Side-chain replacements in a nanobody against a Rhodanobacteraceae N-acetyltransferase

The target was a GNAT family N-acetyltransferase from Rhodanobacteraceae.

Target sequence: MTGPADKGLEAADRAGLEAAHVRLLAEARYRASIYLPVMEPGVLDSDAALAELRRLATSGRHARIRILTHDANRAHREGHRLLALVQRLPTAVAIRVPTDETHLHYPSAFTTADDAGAYLFRPVFSRFEAEGSLDAPGQTSRLLAYFDEVWERSEAAWEIRPLGI

Starting nanobody, numbered sequentially rather than by an antibody scheme: QVQLQESGGGSVQPGGSLTLSCAASGYTFSTGATGWFRQAPGKENEGVAAIDNALGITTYADSVKGRFTISRDNAKDTVYLRMNSLKPEDTAIYYCASEYMSALRGAIESYWGQGTQVTVSS

Structure prediction before any mutation:
């Protein structure tokens, strides 16, 4: 996807990926949807990213941040900083874990801002590469349609279960 | 067992075309991701193209943009790489690879085919 240089998002390393997330989230006015199959350290984990998410979550009564991850117990045990936001702001920030076995194999990660706005997509086979746009309503809607499909077949993770037995 | 089987390799002249296929089995193809990689003699593997099978989102190496097209057919559990305007530097063994999230381990798992040779020579 190519557009004006001011609208494109690209990342090729860890610092660039976090900067692209911060830039995306700064554009969010009422909604962010975050699909992170693994909530790994250093992704959406910086002071700057969390500050944008807190701004969004406290921006109004309709603000919503939705997070999908495949293993919330692991994220909790490893201390991922997004979980503190979920715990402190539960009316605006929700986290769910997919229950459908097919969805639990999905390997890509992405974040969208607002319904017809902006996205950042992290393809597989690369750890910190990403591409996206601050103005791509078609692609954003496509990602949101998949996010919503998974979200509707997911359970709340407000109670962290031990891993295994 | 996860299996990936490449086909469609061969020899062509510069400017020619080939289409590679990668047939997958042993996992849920429609939710994984598939990539093509290549290795020329004496070089490391390089990524060529990848597709997110669920969403159909594609990525390409700069060296092949505009010349190669990756696509998938979820009904056949198959990914294709259509290679046009082939150049001698495209000569390599081409590998299909699949990645998906292991729900039990919370980790990306990778599976690789055995490779198919593409040779571009005048």
């Amino acid at each position: 996807m190519t557009g004006p240089a001011d609208k494109g998002l690209e990342a090729a390393d860890r610092a660039g990926l976090e900067a692209a997330h911060v830039r995306l989230l700064a554009e969010a006015r009422y909604r962010a949807s975050i699909y992170l199959p693994v909530m790994e350290p250093g992704v959406l984990d910086s002071d700057a990213a969390l500050a944008e998410l807190r701004r969004l979550a406290t921006s109004g009564r309709h603000a919503r941040i939705r997070i999908l991850t495949h293993d919330a117990n692991r994220a909790h045990r490893e201390g991922h900083r997004l979980l503190a936001l979920v715990q402190r702001l539960p009316t605006a920030v929700a986290i769910r874990v997919p229950t459908d076995e097919t969805h639990l194999h999905y390997p890509s990660a992405f974040t969208t801002a607002d319904d017809a706005g902006a996205y950042l997509f992290r393809p597989v086979f690369s750890r910190f590469e990403a591409e996206g746009s601050l103005d791509a309503p078609g692609q954003t809607s496509r990602l949101l349609a998949y996010f919503d499909e998974v979200w509707e077949r997911s359970e709340a993770a407000w109670e962290i279960r031990p891993l295994g037995i | 067992q996860v299996q990936l089987q490449e086909s469609g390799g061969g020899s062509v002249q510069p400017g020619g075309s080939l289409t590679l296929s990668c047939a997958a089995s042993g996992y849920t193809f429609s939710t994984g991701a598939t990539g093509w990689f290549r290795q020329a003699p004496g070089k490391e593997n390089e990524g060529v193209a990848a597709i997110d099978n669920a969403l159909g989102i594609t990525t390409y190496a700069d060296s092949v943009k505009g010349r190669f097209t990756i696509s998938r057919d979820n009904a056949k559990d198959t990914v294709y790489l259509r290679m046009n305007s082939l150049k001698p530097e495209d000569t390599a063994i081409y590998y299909c690879a699949s990645e998906y999230m292991s729900a039990l381990r919370g980790a990306i798992e990778s599976y690789w085919g055995q490779g198919t040779q593409v040779t571009v020579s005048s």

All structures and outcomes described here were computed, and none was measured experimentally.

Y100D, in the nanobody's CDR3, was predicted to be about equivalent to the starting design, which remained the baseline. The tyrosine had rested against target H105, and the aspartate hydrogen-bonded to that histidine instead. Next door, however, binder M101 lost its packing and its backbone hydrogen bonds with H105, so the new bond may only have offset that loss.

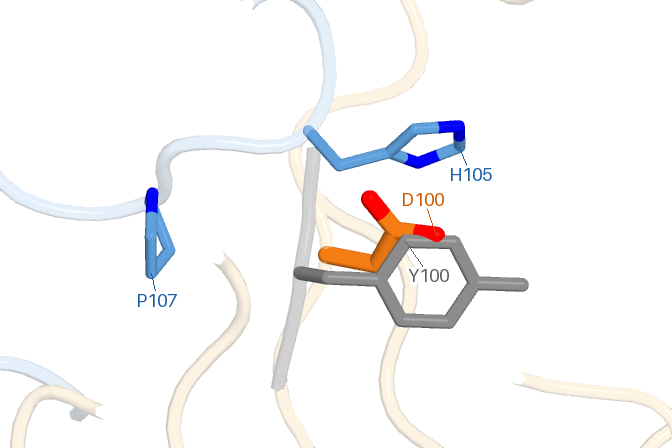
Y100D beside target H105 and P107, with the old side chain in gray, the new one in orange and target residues in blue. In every panel, a dashed line is a polar contact in that particular model; some don't hold up in repeat predictions, and the text doesn't count them.

E99F, also in CDR3, was a gain for predicted binding and became the baseline. The glutamate had lain against target F125 and hydrogen-bonded to its backbone, whereas the phenylalanine settled on target V124. In CDR2, binder L55 picked up target F110 and L143 and binder I57 reached target Q139, though binder T59 left target P123. The greasy V124–F125 loop probably suited a hydrophobic partner better than a partly buried charge, even at the price of a hydrogen bond.

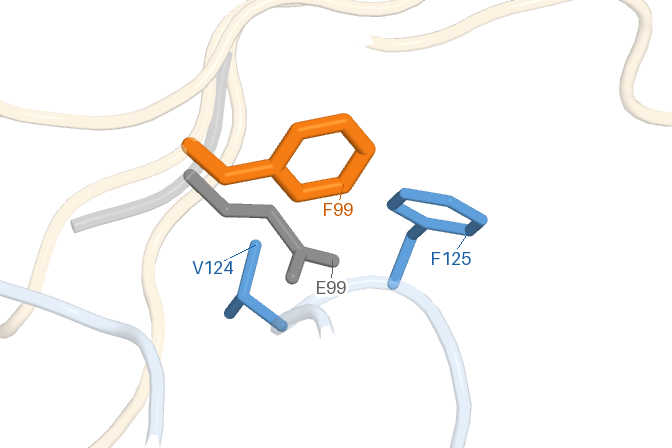
E99F with target V124 and F125.

A50P and D52S in CDR2, combined with F99Q, were expected to weaken binding greatly and were dropped. The variant could not be placed reliably on the target, so only the old contacts offered clues. Binder A50 had touched target F125, binder D52 had hydrogen-bonded to target Y106 and S108, and binder F99 had covered target V124. A shorter serine might miss those bonds, proline might distort the backbone, and glutamine is polar, but their effects could not be separated.

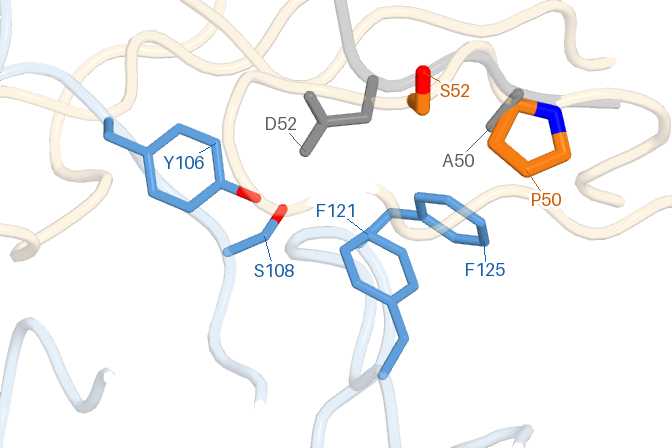
D52S and A50P, laid onto the baseline's pose, with target Y106, S108, F121 and F125.

With G106H in CDR3, predicted binding rose, and the replacement was kept. Glycine had offered only a backbone hydrogen bond to target R74. The histidine instead lay against target H70 and D71, and binder M101 also came into contact with H70. A polar ring seemed to make use of a polar patch that glycine had no side chain to reach.

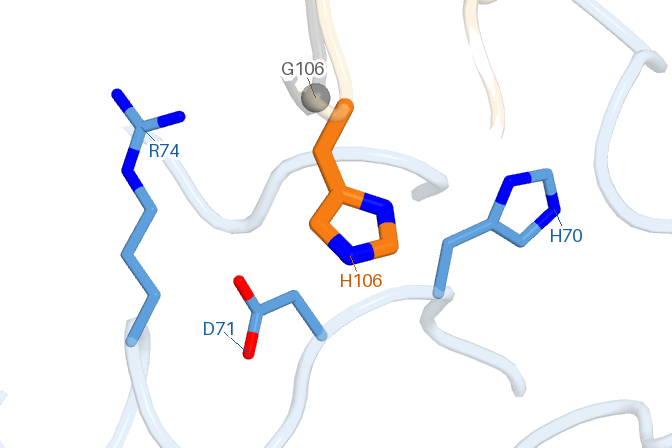
G106H with target H70, D71 and R74.

Against this baseline, F99L came out about equivalent in the predictions and was not adopted. The phenylalanine by now touched both target V124 and F125, while leucine held only V124. Hydrophobic contact with the valine apparently mattered more than having an aromatic ring.

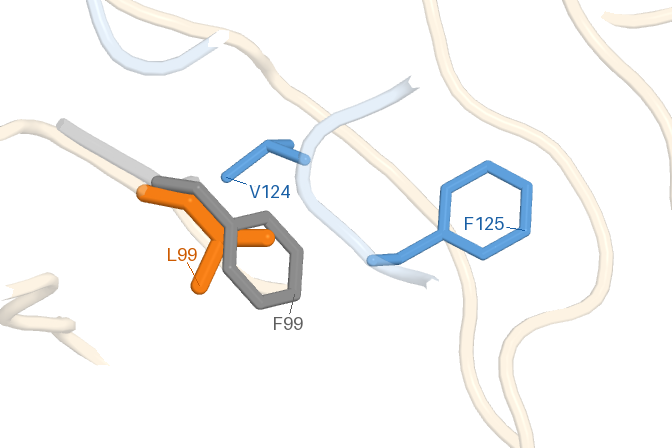
F99L with target V124 and F125.

The combination of L55M and I57R in CDR2 with F99G was a large loss for modelled binding, and the baseline stood. No trustworthy arrangement of the complex emerged. Between them, binder L55 and I57 had covered a largely hydrophobic surface of target F110, F121, Q139, L143 and Y146. Putting a charge there while stripping away the side chain facing target V124 and F125 could have spoiled both patches, although no single replacement could be blamed.

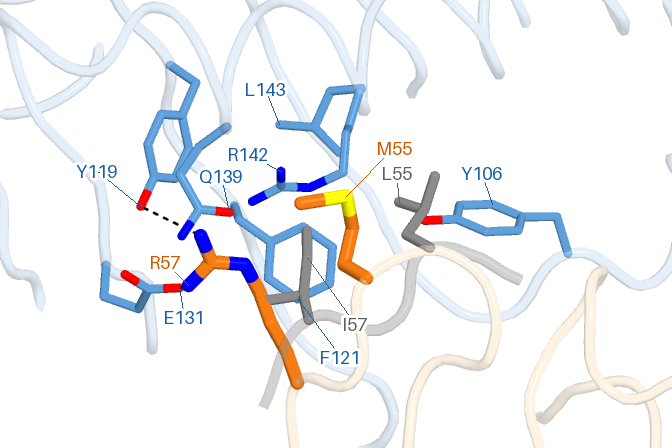
L55M and I57R amid target Y106, Y119, F121, E131, Q139, R142 and L143.

The prediction for T31Y, in CDR1, was that it weakened binding, so threonine stayed. The threonine had sat against target T102, and the tyrosine moved over to target H105. Binder M101 exchanged target H70 for P107, and binder T59 gained target F121. The large ring may have disturbed the way CDR3 met the target around H105.

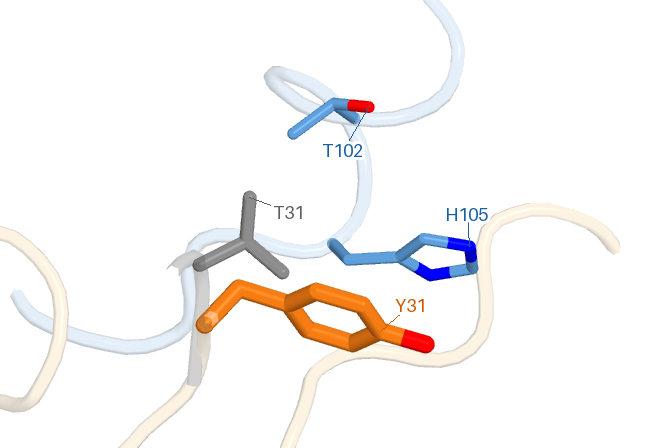
T31Y with target T102 and H105.

Together, G32L, T59Y and Y100F, one in each CDR, lowered computed binding sharply and were discarded. Taken alone, binder Y59 looked attractive: where threonine had only grazed the surface, it lay against target P123, F125 and E131 and hydrogen-bonded to E129. But binder L32 found no stable partner, and F100 only brushed target H105. Binder A54 also lost target Y146, and binder L55 lost target F110 and L143. The added bulk may have unseated CDR2, outweighing the new contacts.

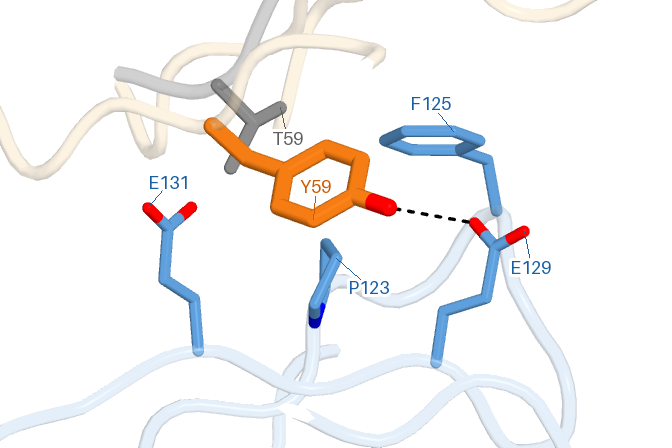
T59Y with target P123, F125, E129 and E131.

M101Y in CDR3 was predicted to bind more strongly than the baseline and took its place. The tyrosine gave up target P37 but kept the methionine's contacts with target V38, H70 and H105, including the backbone hydrogen bonds to H105. Binder H106 gained a hydrogen bond to target D71, the backbone of binder L55 bonded to target R142, and binder I108 reached target V38, although binder L55 and Y100 lost some packing. The stiffer side chain may have steadied the loop, since its own contacts did not explain the gain.

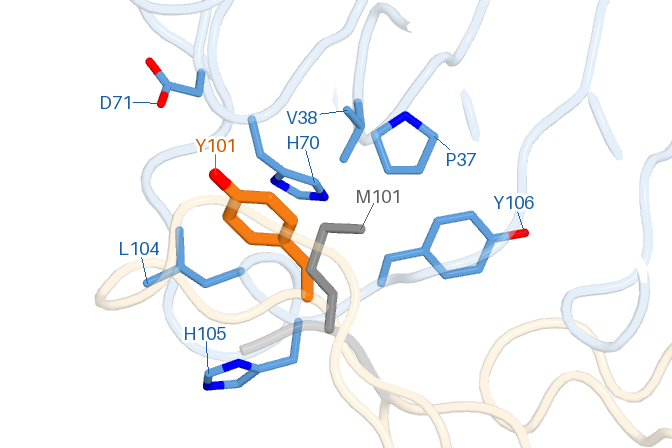
M101Y among target P37, V38, H70, D71, L104, H105 and Y106.

G32S in CDR1, with Y100M and A103P in CDR3, was a predicted gain, and all three were carried forward. Binder positions 32 and 100 only skimmed the target around P107, before and after. The proline leaned on target H105, where alanine had made no lasting contact, while binder I108 let go of target V38. Proline might also have restrained the loop, but this variant could not assign the credit.

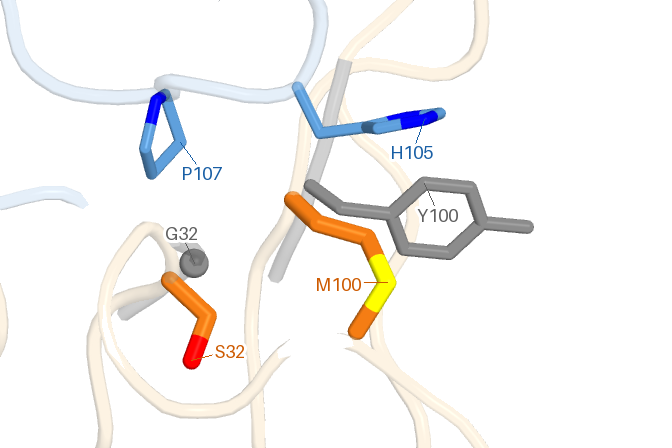
Y100M and G32S near target H105 and P107.

Y101W, P103F and I108V, all in CDR3, were expected to weaken binding and were left behind. The tryptophan kept the tyrosine's contacts and added target P37 and L104, the phenylalanine met target L104 rather than H105, and the valine added target V124 to P107. Elsewhere, binder A33 lost target V124 and binder T59 lost target P123. Larger rings may have bought local contact at the expense of the overall fit, or the loop may have missed its proline.

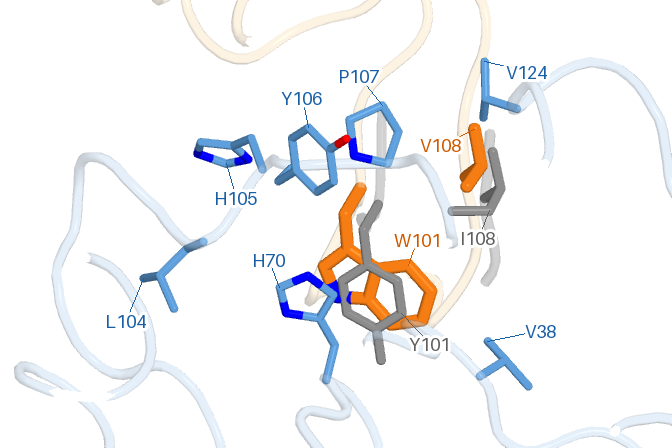
Y101W and I108V with target V38, H70, L104, H105, P107 and V124.

With I57N in CDR2 and F99L and H106W in CDR3, modelled binding fell, and the baseline was unchanged. The asparagine kept target F121 but lost Q139 and L143. The tryptophan hardly reached target D71 and R74, to which the histidine had been hydrogen-bonded, and a new bond from binder T31 to target T102 did not compensate. Since F99L alone had been about neutral earlier, the other two replacements were the likelier causes.

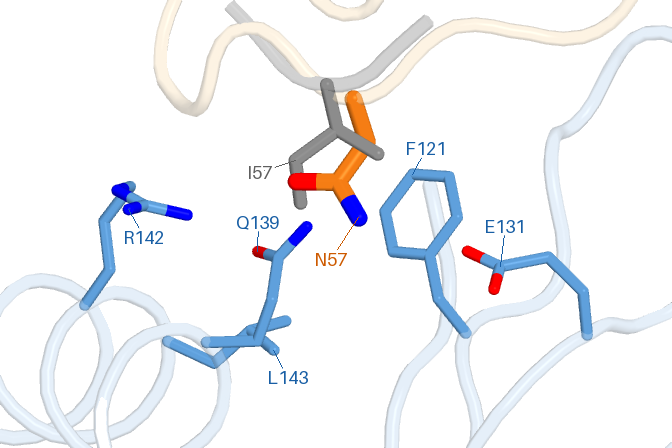
I57N with target F121, E131, Q139, R142 and L143.

Compared with the baseline, the variant carrying T31N, L55I and A107R, one in each CDR, was computed to bind more strongly and was adopted. Where threonine had made only glancing contact, the asparagine sat against target T102 and hydrogen-bonded to its backbone. Binder L55 had by then held only target Y146, and isoleucine added F110, R142 and L143, while binder I57 gave up L143. The arginine, like the alanine, merely grazed target V38. The contacts pointed to N31 and I55, though neither was tested alone.

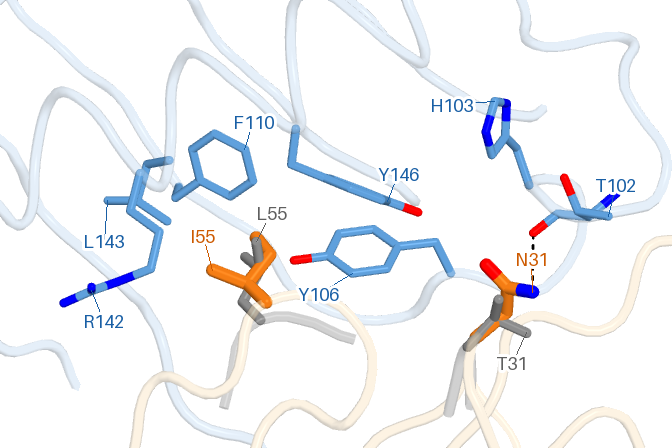
L55I and T31N with target T102, H103, Y106, F110, R142, L143 and Y146.

M100Y, which restored the original CDR3 residue, was a loss for predicted binding, so methionine was retained. The tyrosine pressed against target H105, which methionine had scarcely touched. Binder N31 also gained a backbone hydrogen bond with target Y106, and binder Y101 reached target P37. These added contacts did not explain the loss, but the result suggested that Y100M had contributed to the earlier gain.

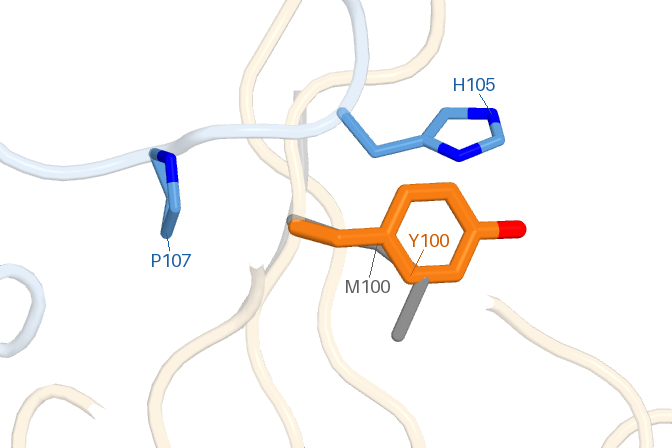
M100Y beside target H105 and P107.

The expectation for F99Y was essentially unchanged binding, and phenylalanine stayed. The tyrosine kept target V124 and added F125. As with leucine, contact with F125 from this position seemed to make little difference, and the hydroxyl was tolerated.

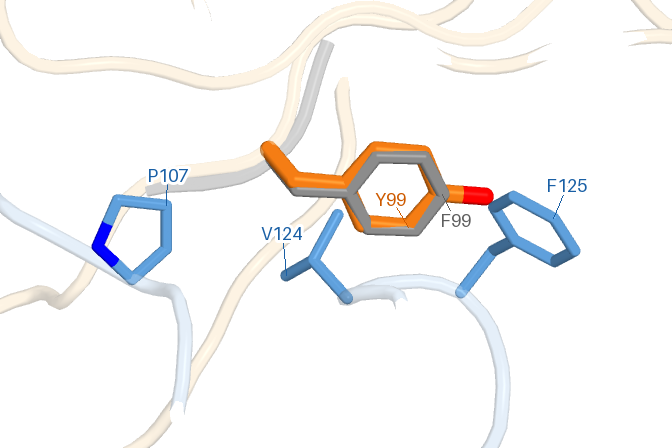
F99Y with target P107, V124 and F125.

In the binder's CDR3, L104V kept computed binding about steady and was not taken up. Neither side chain made persistent contact with the target, which probably explained the indifference.

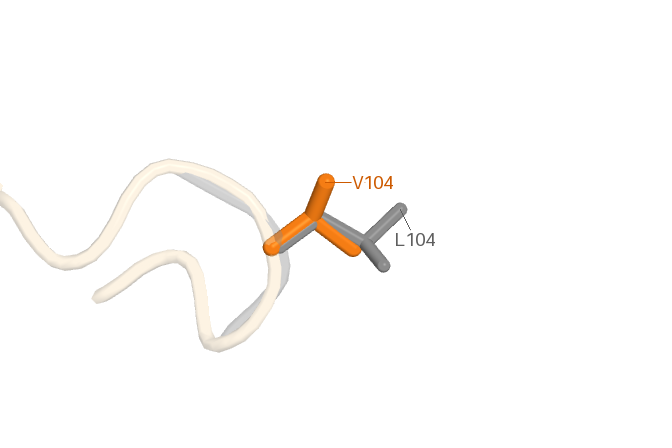
L104V in the binder, with no target residue close enough to be drawn.

F99H was predicted to bind more weakly than the baseline and was rejected. Histidine still touched target V124, but the binder's framework residue F37 lost target F125, while binder I57 regained target L143. Since leucine and tyrosine had matched phenylalanine and glutamate had fallen short, this position appeared to depend on hydrophobicity more than on ring shape.

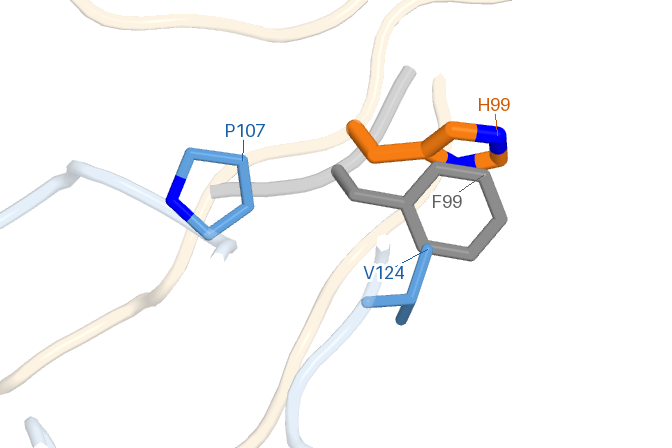
F99H with target P107 and V124.

I57G in CDR2 was a loss for modelled binding, and isoleucine was kept. It had lain against target F121 and Q139, whereas glycine held nothing. Binder I55 shifted onto target F121 and away from F110 and R142, and binder I108 gained target V124. The neighboring isoleucine seemed able to fill the gap only by abandoning some of its own partners.

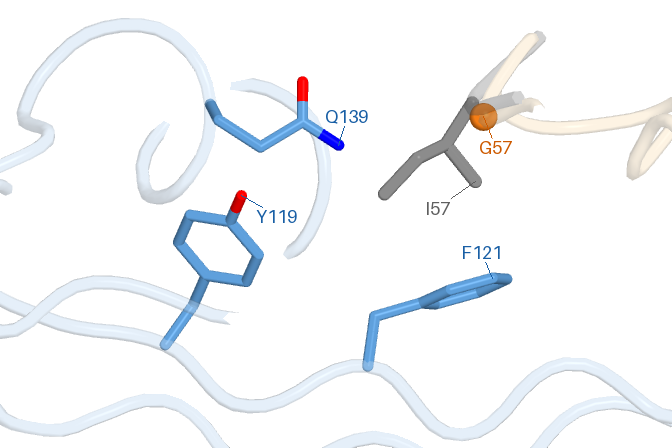
I57G with target Y119, F121 and Q139.

The best design carried T31N, G32S, L55I, E99F, Y100M, M101Y, A103P, G106H and A107R. Its interface was confidently modelled, and it was predicted to bind far better than the starting nanobody.

Final sequence: QVQLQESGGGSVQPGGSLTLSCAASGYTFSNSATGWFRQAPGKENEGVAAIDNAIGITTYADSVKGRFTISRDNAKDTVYLRMNSLKPEDTAIYYCASFMYSPLRHRIESYWGQGTQVTVSS

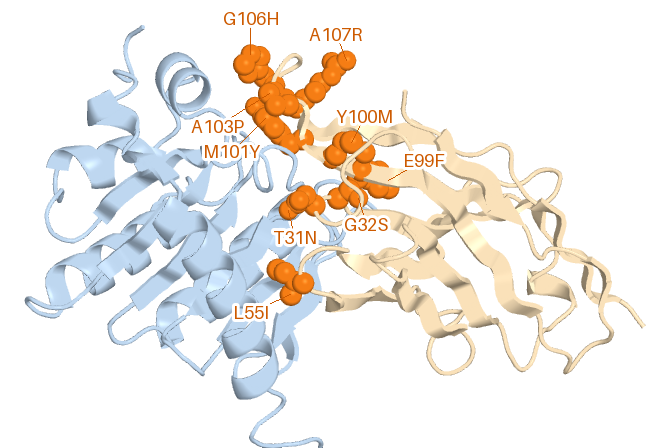
The final complex, with the target in pale blue, the binder in pale orange and the side chains that differ from the start as orange spheres.

Overall, the predictions favored hydrophobic cover for two parts of this target. The target's V124–F125 loop was best met by phenylalanine, leucine or tyrosine at binder position 99, alongside binder F37 and A50. The surface around target F110, F121, L143 and Y146 was well served by branched aliphatic side chains at binder positions 55 and 57, with binder D52 nearby hydrogen-bonding to target Y106 and S108.

On the more polar side, they favored tyrosine at binder position 101, its backbone paired with target H105, and histidine at 106, facing target D71 and R74. Methionine was preferred to tyrosine at binder position 100, while the support for binder N31, I55 and P103 came only from combined replacements. The things to avoid were glutamate or histidine at 99, tyrosine at 31 and removal of the side chain at 57. Combinations that made 57 polar or added several bulky side chains also fared poorly in the predictions, even when they created new contacts.